# Side-chain swaps in a minibinder against a Mur ligase domain

The starting design is a 67-residue helical minibinder that lays its first helix against the target, a Mur ligase C-terminal domain-containing protein from Hydrogenedentes bacterium.

Target: MRFRVLRVGPLHVFDDSYNANPASMAAALEALALRAQGGRRIAALGAMLELGEETSAWHRQTGETAARHGVTHLFARGPNARDMIEGARAAGVPHAECIEEHDAIARAVRDVAGPGDSLLVKGSRGMRMERVIECLRALYGEST

Starting design: DEEIEARRFSLRELHAEYNFNFKMRLRRIAKSEDREEAPEDARELAEENAENAREMFELVERIVRHQ

Predicted complex (target, then binder):
């Protein structure tokens, strides 16, 4: 199973960190919106790799999709993360930021997280986004 | 319940991901300047799609067996 639902601190974490492309990103962001429980919708997204000539446009579109599904905080890493953040900001995501290090993303998430908030974690295999979840668990004093 | 819905979502997401990859491969084959390679590239794409279908079936079987 790729998609898992976890609890980490106050967060409902949707662990979808194995891999990503534009279609699975869109599906995951929709699922975040449908399964959110009244709190904020937070996304920690790694770049999508191996997309060819349209890479910048696909990343921008993903950021726009996050906005359409009510993401309020988007933290992106990897190649073309800037394109994703630009698309998100242009479409109305209030807090969108490029953060390269997994532990720094986890700290940024911890700093905004409250009860009932939901977190999607996803990116291409090479972005190793599962490490964000590992770091986040460590910050809350929970076993990995 | 949560676990069943997560598994069903995983299936839909995987289908979306594989369908995207198929469309991208097909588009690249259609744009290729190497006309001698196009029939072999198309055959390889068909084989990849069949393999993906088998993986999807195995996931469906696990979902059904654990309901």
């Amino acid at each position: 199973m790729r998609f898992r639902v976890l609890r980490v601190g106050p967060l409902h974490v949707f662990d979808d960190s194995y891999n990503a492309n534009p279609a699975s990103m869109a599906a995951a962001l929709e699922a975040l919106a449908l399964r959110a429980q009244g709190g904020r919708r937070i996304a920690a997204l790694g770049a999508m790799l191996e997309l060819g000539e349209e890479t910048s446009a696909w990343h921008r579109q993903t950021g726009e999709t996050a906005a359409r599904h009510g993401v309020t905080h988007l933290f992106a890493r990897g190649p073309n993360a800037r394109d994703m953040i630009e698309g998100a900001r242009a479409a109305g995501v209030p807090h969108a930021e490029c953060i390269e290090e997994h532990d720094a993303i986890a700290r940024a998430v911890r700093d905004v997280a409250g009860p009932g908030d939901s977190l999607l974690v996803k990116g291409s295999r090479g972005m190793r986004m599962e490490r964000v979840i590992e770091c986040l668990r460590a910050l809350y004093g929970e076993s990995t | 319940d949560e676990e069943i819905e997560a598994r069903r979502f995983s299936l839909r997401e995987l289908h979306a991901e594989y369908n995207f990859n198929f469309k991208m491969r097909l588009r690249r084959i259609a744009k290729s300047e190497d006309r001698e390679e196009a029939p072999e590239d198309a055959r390889e794409l068909a084989e990849e799609n069949a393999e993906n279908a088998r993986e999807m079936f195995e996931l469906v079987e696990r979902i059904v067996r654990h309901q």

Binder F9 rests against target F3, A27, A28 and A31, and binder F20 against target N21, P22, A23, L51 and W58. Between them, binder E13 forms a salt bridge with target K122 near target D16, and binder E17 hydrogen-bonds to target N21 and S24.

All structures and effects on binding described here come from computation, not experiment. Each variant is built from and compared with the working design, the best so far.

## 1. E17R and L59A

The modelled interface deteriorates sharply, and the binder cannot be placed reliably. Arginine reverses the charge of E17 and probably disrupts its hydrogen bonds to target S24 and the N21 backbone. Binder L59, in the second helix, has no lasting target contact, but shortening it could affect the fold.

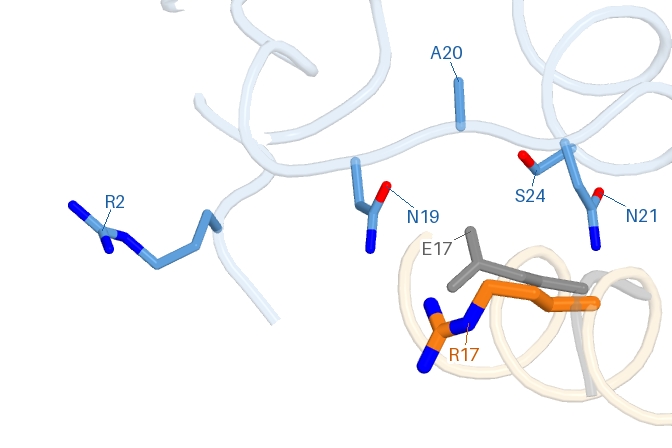
E17R near target N21 and S24, with the old side chain gray, the new one orange and target residues blue. The close-ups each come from a single predicted structure, whose polar contacts are dashed; some don't hold up in repeat predictions, and the text doesn't count them.

## 2. E2K, S10N and E17I

Predicted binding is greatly reduced, with no dependable docked structure. Binder E2 and S10 only graze target R35 and F3, respectively. E17I is the likelier cause, since an isoleucine side chain cannot hydrogen-bond, but it is not tested alone.

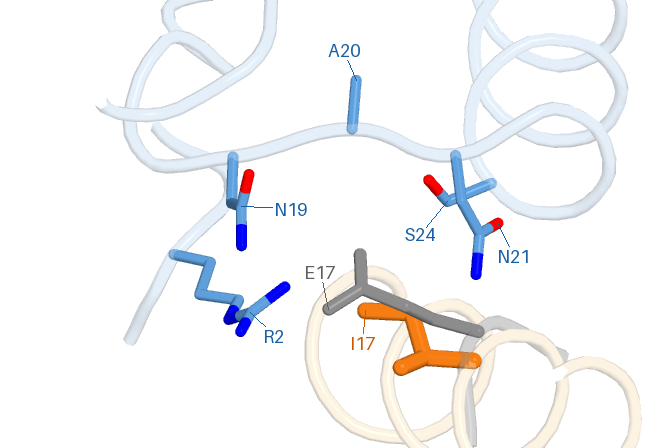
E17I near target N21 and S24, overlaid on the earlier design's pose.

## 3. A6S, F20Y and L59G

This variant is predicted to destabilize the complex severely, leaving its arrangement uncertain. Tyrosine adds a hydroxyl where F20 meets the nonpolar target residues P22, L51 and W58, while glycine may loosen the binder's second helix. Binder A6 only brushes target F3.

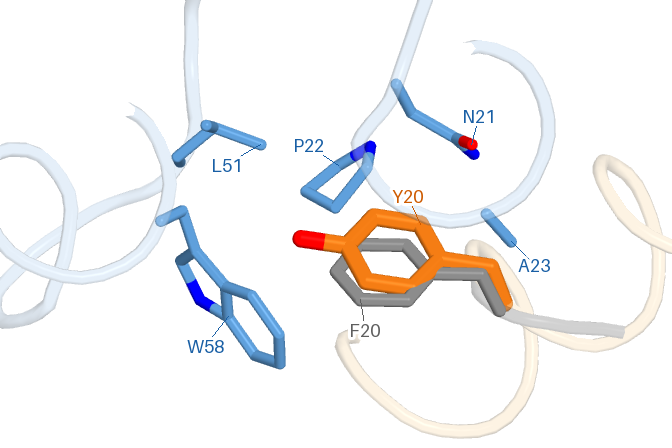
F20Y near target P22, L51 and W58, superimposed on the earlier design's pose.

## 4. A6S, N21D and E37Q

The modelled interaction gets stronger, and all three swaps enter the working design. Binder S6 skims target R35, D21 gives up the asparagine's hydrogen bond to target N21, and Q37 stays off the interface.

Elsewhere, binder M24 settles against target L51 and binder R28 hydrogen-bonds to the target E50 backbone, while the salt bridge from binder R27 to target E54 disappears. This rearrangement may explain the gain, but no single swap can be credited.

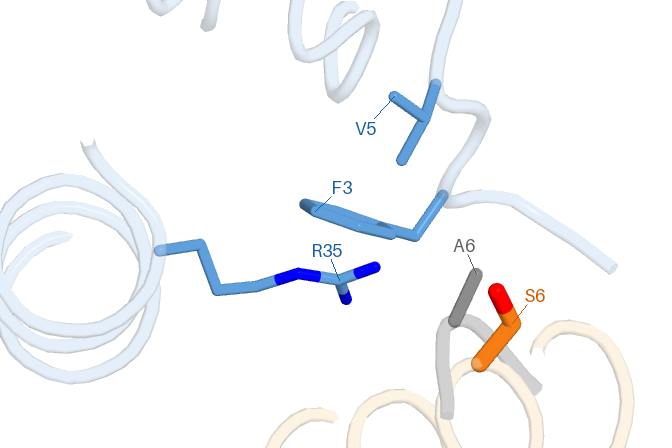
A6S near target F3, V5 and R35.

## 5. L14Q

Predicted binding is essentially unchanged, so L14 stays. Glutamine makes only glancing contact with target R2, which the leucine lies against. Binder E2 gains contact with target V5 as binder M24 loses target L51. The leucine's contact appears dispensable.

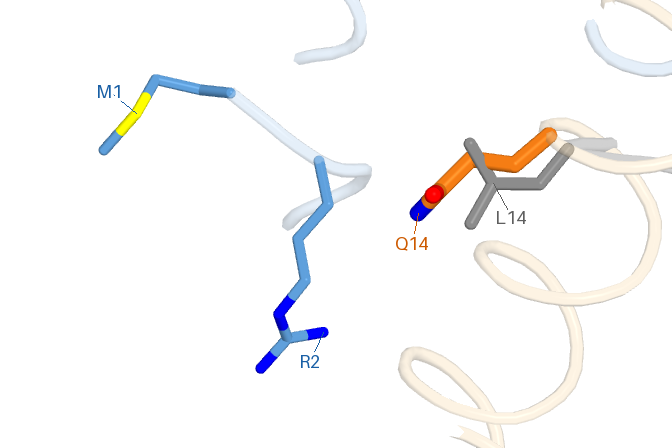
L14Q beside target M1 and R2.

## 6. E17D

The modelled interaction gets much weaker, and no trustworthy placement emerges. In the working design, E17 forms a salt bridge with target R2 as well as hydrogen bonds to target N21 and S24. Aspartate keeps the charge but is one methylene shorter, suggesting that this site needs glutamate's reach too.

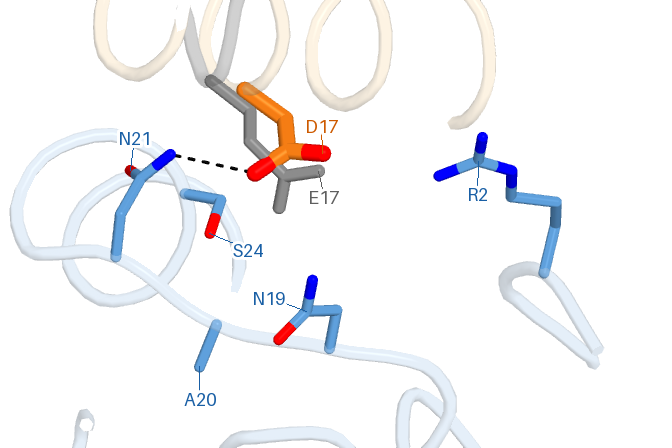
E17D among target R2, N19, N21 and S24.

## 7. A16M, D21A and R28P

The modelled interface deteriorates badly, with no reliable binding geometry. Proline cannot supply the hydrogen bond from R28 to the target E50 backbone and may bend the helix. Methionine may crowd target A23, which the small A16 touches. Binder D21 has little target contact to lose, but the three effects cannot be separated.

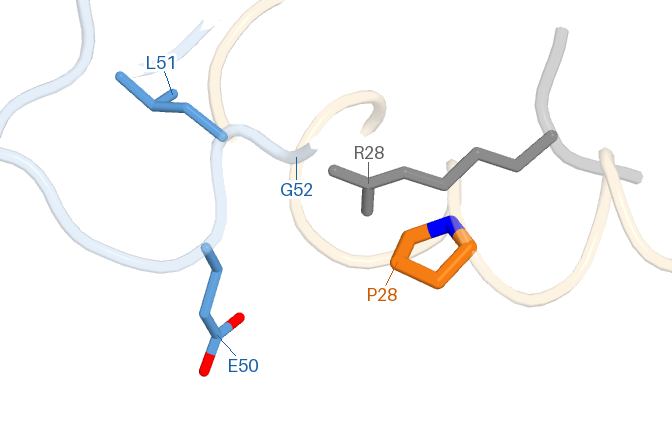
R28P near target E50, L51 and G52, overlaid on the earlier design's pose.

## 8. E13I

Predicted binding is greatly improved, and I13 is carried forward. Glutamate pairs with target K122 but also brings its negative charge close to target D16. Isoleucine removes both interactions and nestles against target F3, D16, S24, A27 and A28. Nonpolar packing and relief of repulsion apparently outweigh the lost salt bridge. Binder E17 also gains contact with target N19, and binder M24 with target W58.

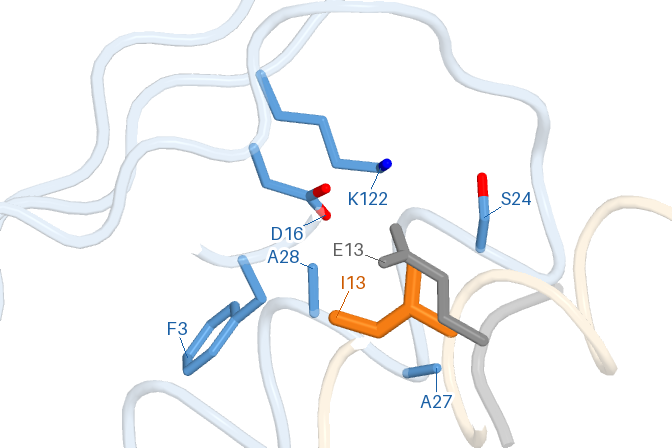
E13I among target F3, D16, A27, A28 and K122.

## 9. S6T and H66L

Together these swaps are predicted to stabilize the complex, and both are kept. Serine only brushes target F3, V5 and R35, whereas threonine, with its extra methyl group, sits against F3 and V5 and hydrogen-bonds to R35. Binder M24 loses contact with target W58. Position 66 has no persistent target contact either way, so T6 is the more plausible contributor, though it is not isolated.

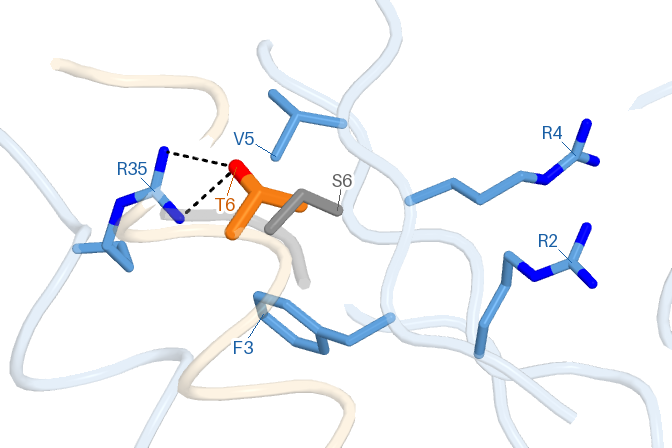
S6T near target F3, V5 and R35.

## 10. I13Y and F20S

Predicted binding falls steeply, and the binder's position becomes uncertain. Tyrosine may be too bulky for the space I13 fills beside target A27 and A28. Serine removes the ring that covers target P22, A23 and W58. Either could account for the loss.

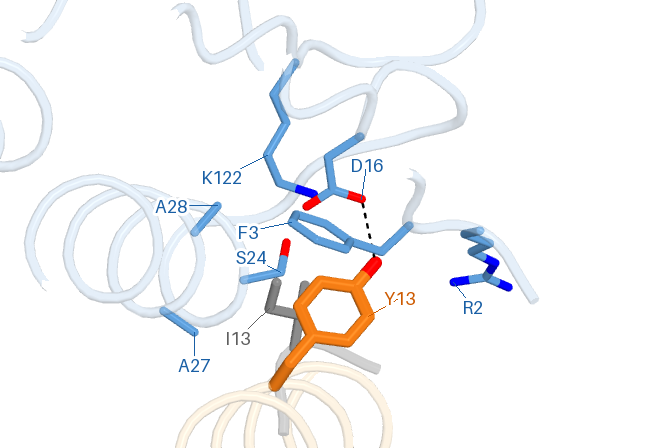
I13Y near target F3, A27 and A28.

## 11. E5L

The modelled interface is about as good as before, and E5 is retained. Leucine still lies against target R35 but cannot form glutamate's salt bridge. That ion pair seems to add little, perhaps because water competes for it.

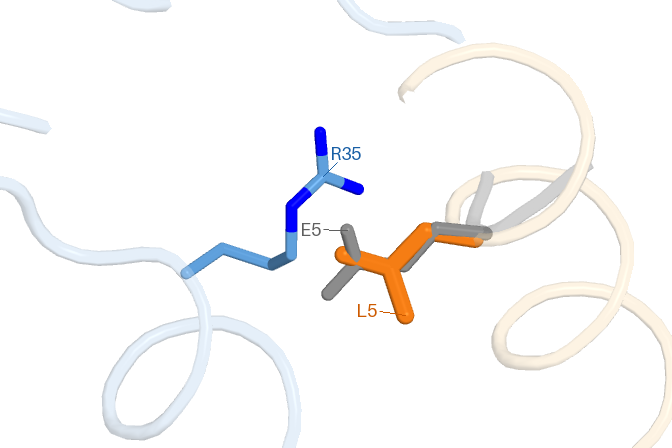
E5L beside target R35.

## 12. A16N, F20V and M24I

The modelled interaction weakens drastically, and no credible docking is found. Asparagine puts a larger, polar group against target A23, valine shrinks the side chain facing target P22 and W58, and isoleucine reshapes the contact with target L51. Both new nonpolar residues are also β-branched, which suits helices less well. The individual costs remain unknown.

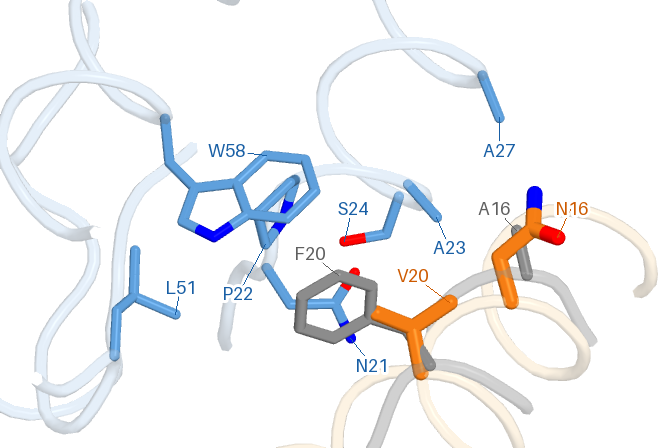
F20V and A16N near target P22, A23 and W58.

## 13. L14P

This swap is predicted to destabilize the complex heavily, leaving no well-defined placement. L14 has no lasting target contact in the working design, and glutamine was tolerated here, so the cause is probably the backbone. Proline lacks the amide hydrogen needed within a helix and may distort the stretch carrying binder I13 and E17.

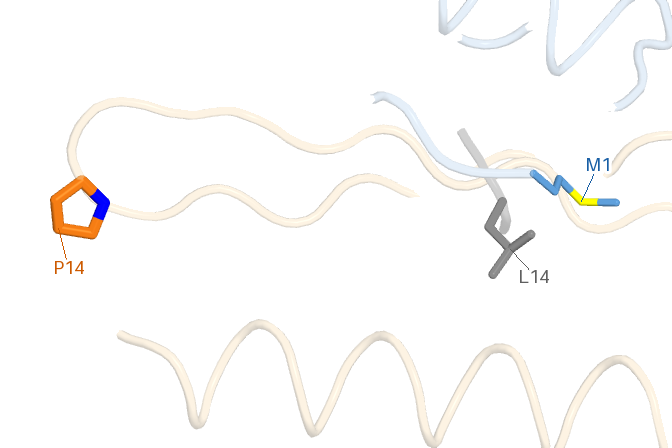
L14P near target M1, superimposed on the earlier design's pose.

## 14. F9R

Predicted binding holds roughly level, and the working design keeps F9. Arginine preserves contact with target F3, A31 and R35 but not L34, while binder E17 loses its contact with target N19 and its salt bridge to K122. Arginine's long aliphatic stem may stand in for the ring, although the contacts do not show why these losses cost so little.

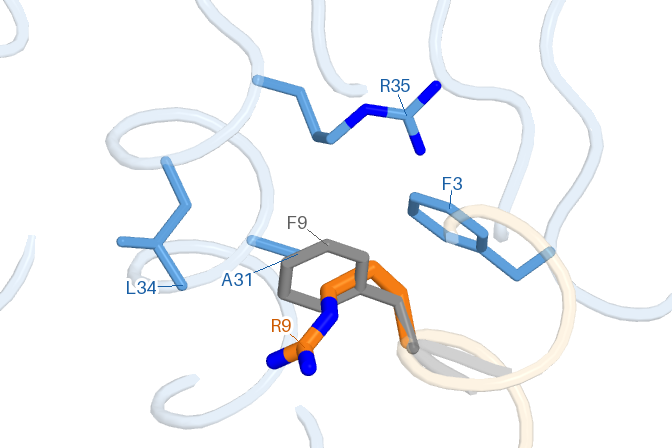
F9R among target F3, A31, L34 and R35.

## 15. I13D and L14Y

The modelled interface deteriorates markedly. Aspartate gives up isoleucine's packing against target F3, S24, A27 and A28 and returns a negative charge to the vicinity of target D16. It forms a salt bridge with target K122, while binder E17 loses its own.

New hydrogen bonds from binder S10, E17 and D21 to the target's F3 backbone, N19 and N21, respectively, do not compensate. Binder Y14 makes no stable target contact, so I13D is the likelier cause.

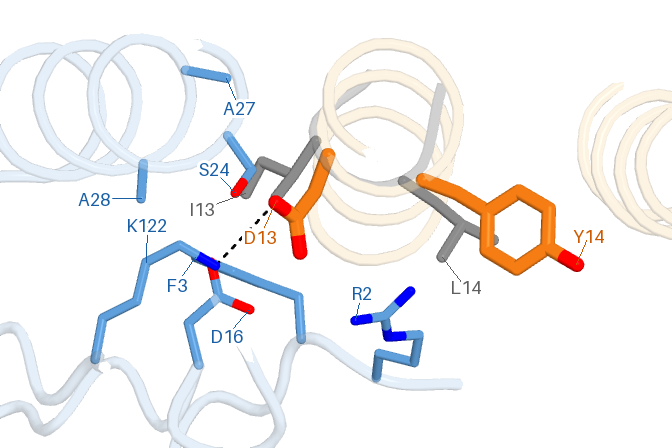
I13D and L14Y near target R2, F3, D16 and K122.

## 16. M24L

The modelled interaction is neither stronger nor weaker to any clear degree, so M24 remains. Both side chains rest against target L51, which seems to accept either nonpolar shape.

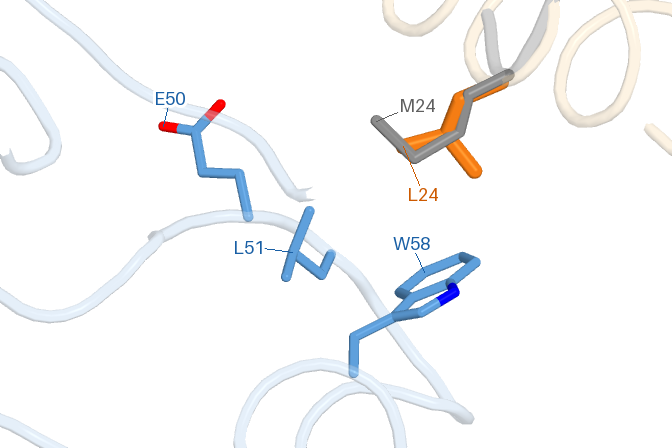
M24L near target E50, L51 and W58.

## 17. T6I and R27S

Predicted binding is practically unchanged, and neither swap is adopted. Isoleucine maintains contact with target F3 and V5 but drops the hydrogen bond to R35, suggesting that packing matters more here. Binder position 27 has no consistent target contact as arginine or serine.

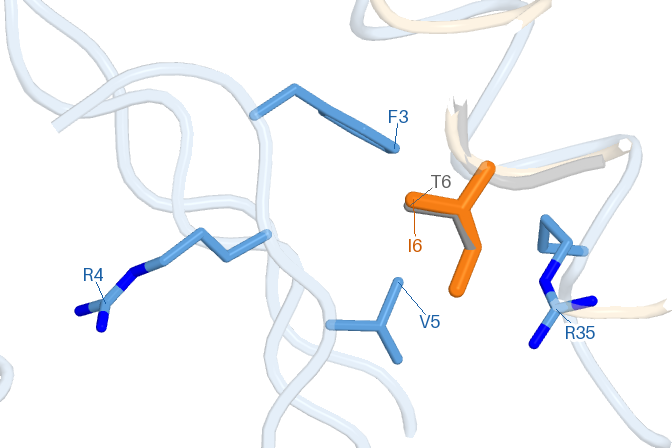
T6I near target F3, V5 and R35.

## The final design and the target's preferences

The best design is variant 9, which differs from the start by A6T, E13I, N21D, E37Q and H66L. Its predicted binding is far better, and its interface is modelled with confidence.

Final design: DEEIETRRFSLRILHAEYNFDFKMRLRRIAKSEDREQAPEDARELAEENAENAREMFELVERIVRLQ

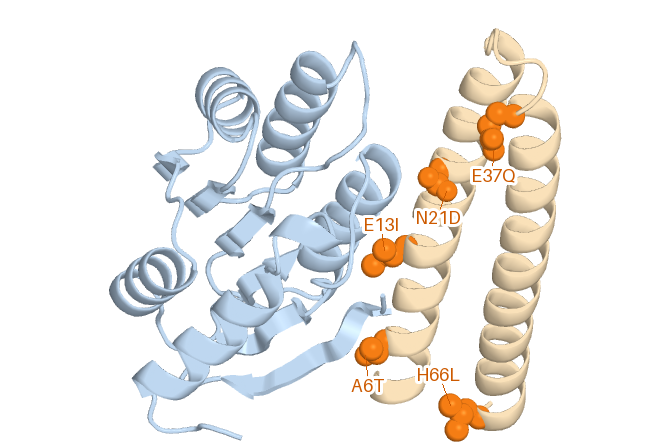
The whole final complex, with the target pale blue, the binder pale orange and side chains that differ from the start as orange spheres.

The predictions favor an unbroken first helix with isoleucine at binder position 13, against target F3, A27 and A28, and glutamate at 17, reaching target N21, S24 and K122. They also support keeping phenylalanine at 20 against target P22 and W58 and alanine at 16 against target A23, although these were only changed alongside other residues.

Binder position 6 suits threonine or isoleucine beside target F3 and V5. Position 9 accepts phenylalanine or arginine, position 24 methionine or leucine, and the salt bridge at position 5 appears optional. The predictions argue against an acid at 13 near target D16, a shorter, nonpolar or positive residue at 17, loss of the ring at 20, and proline within the binding helix.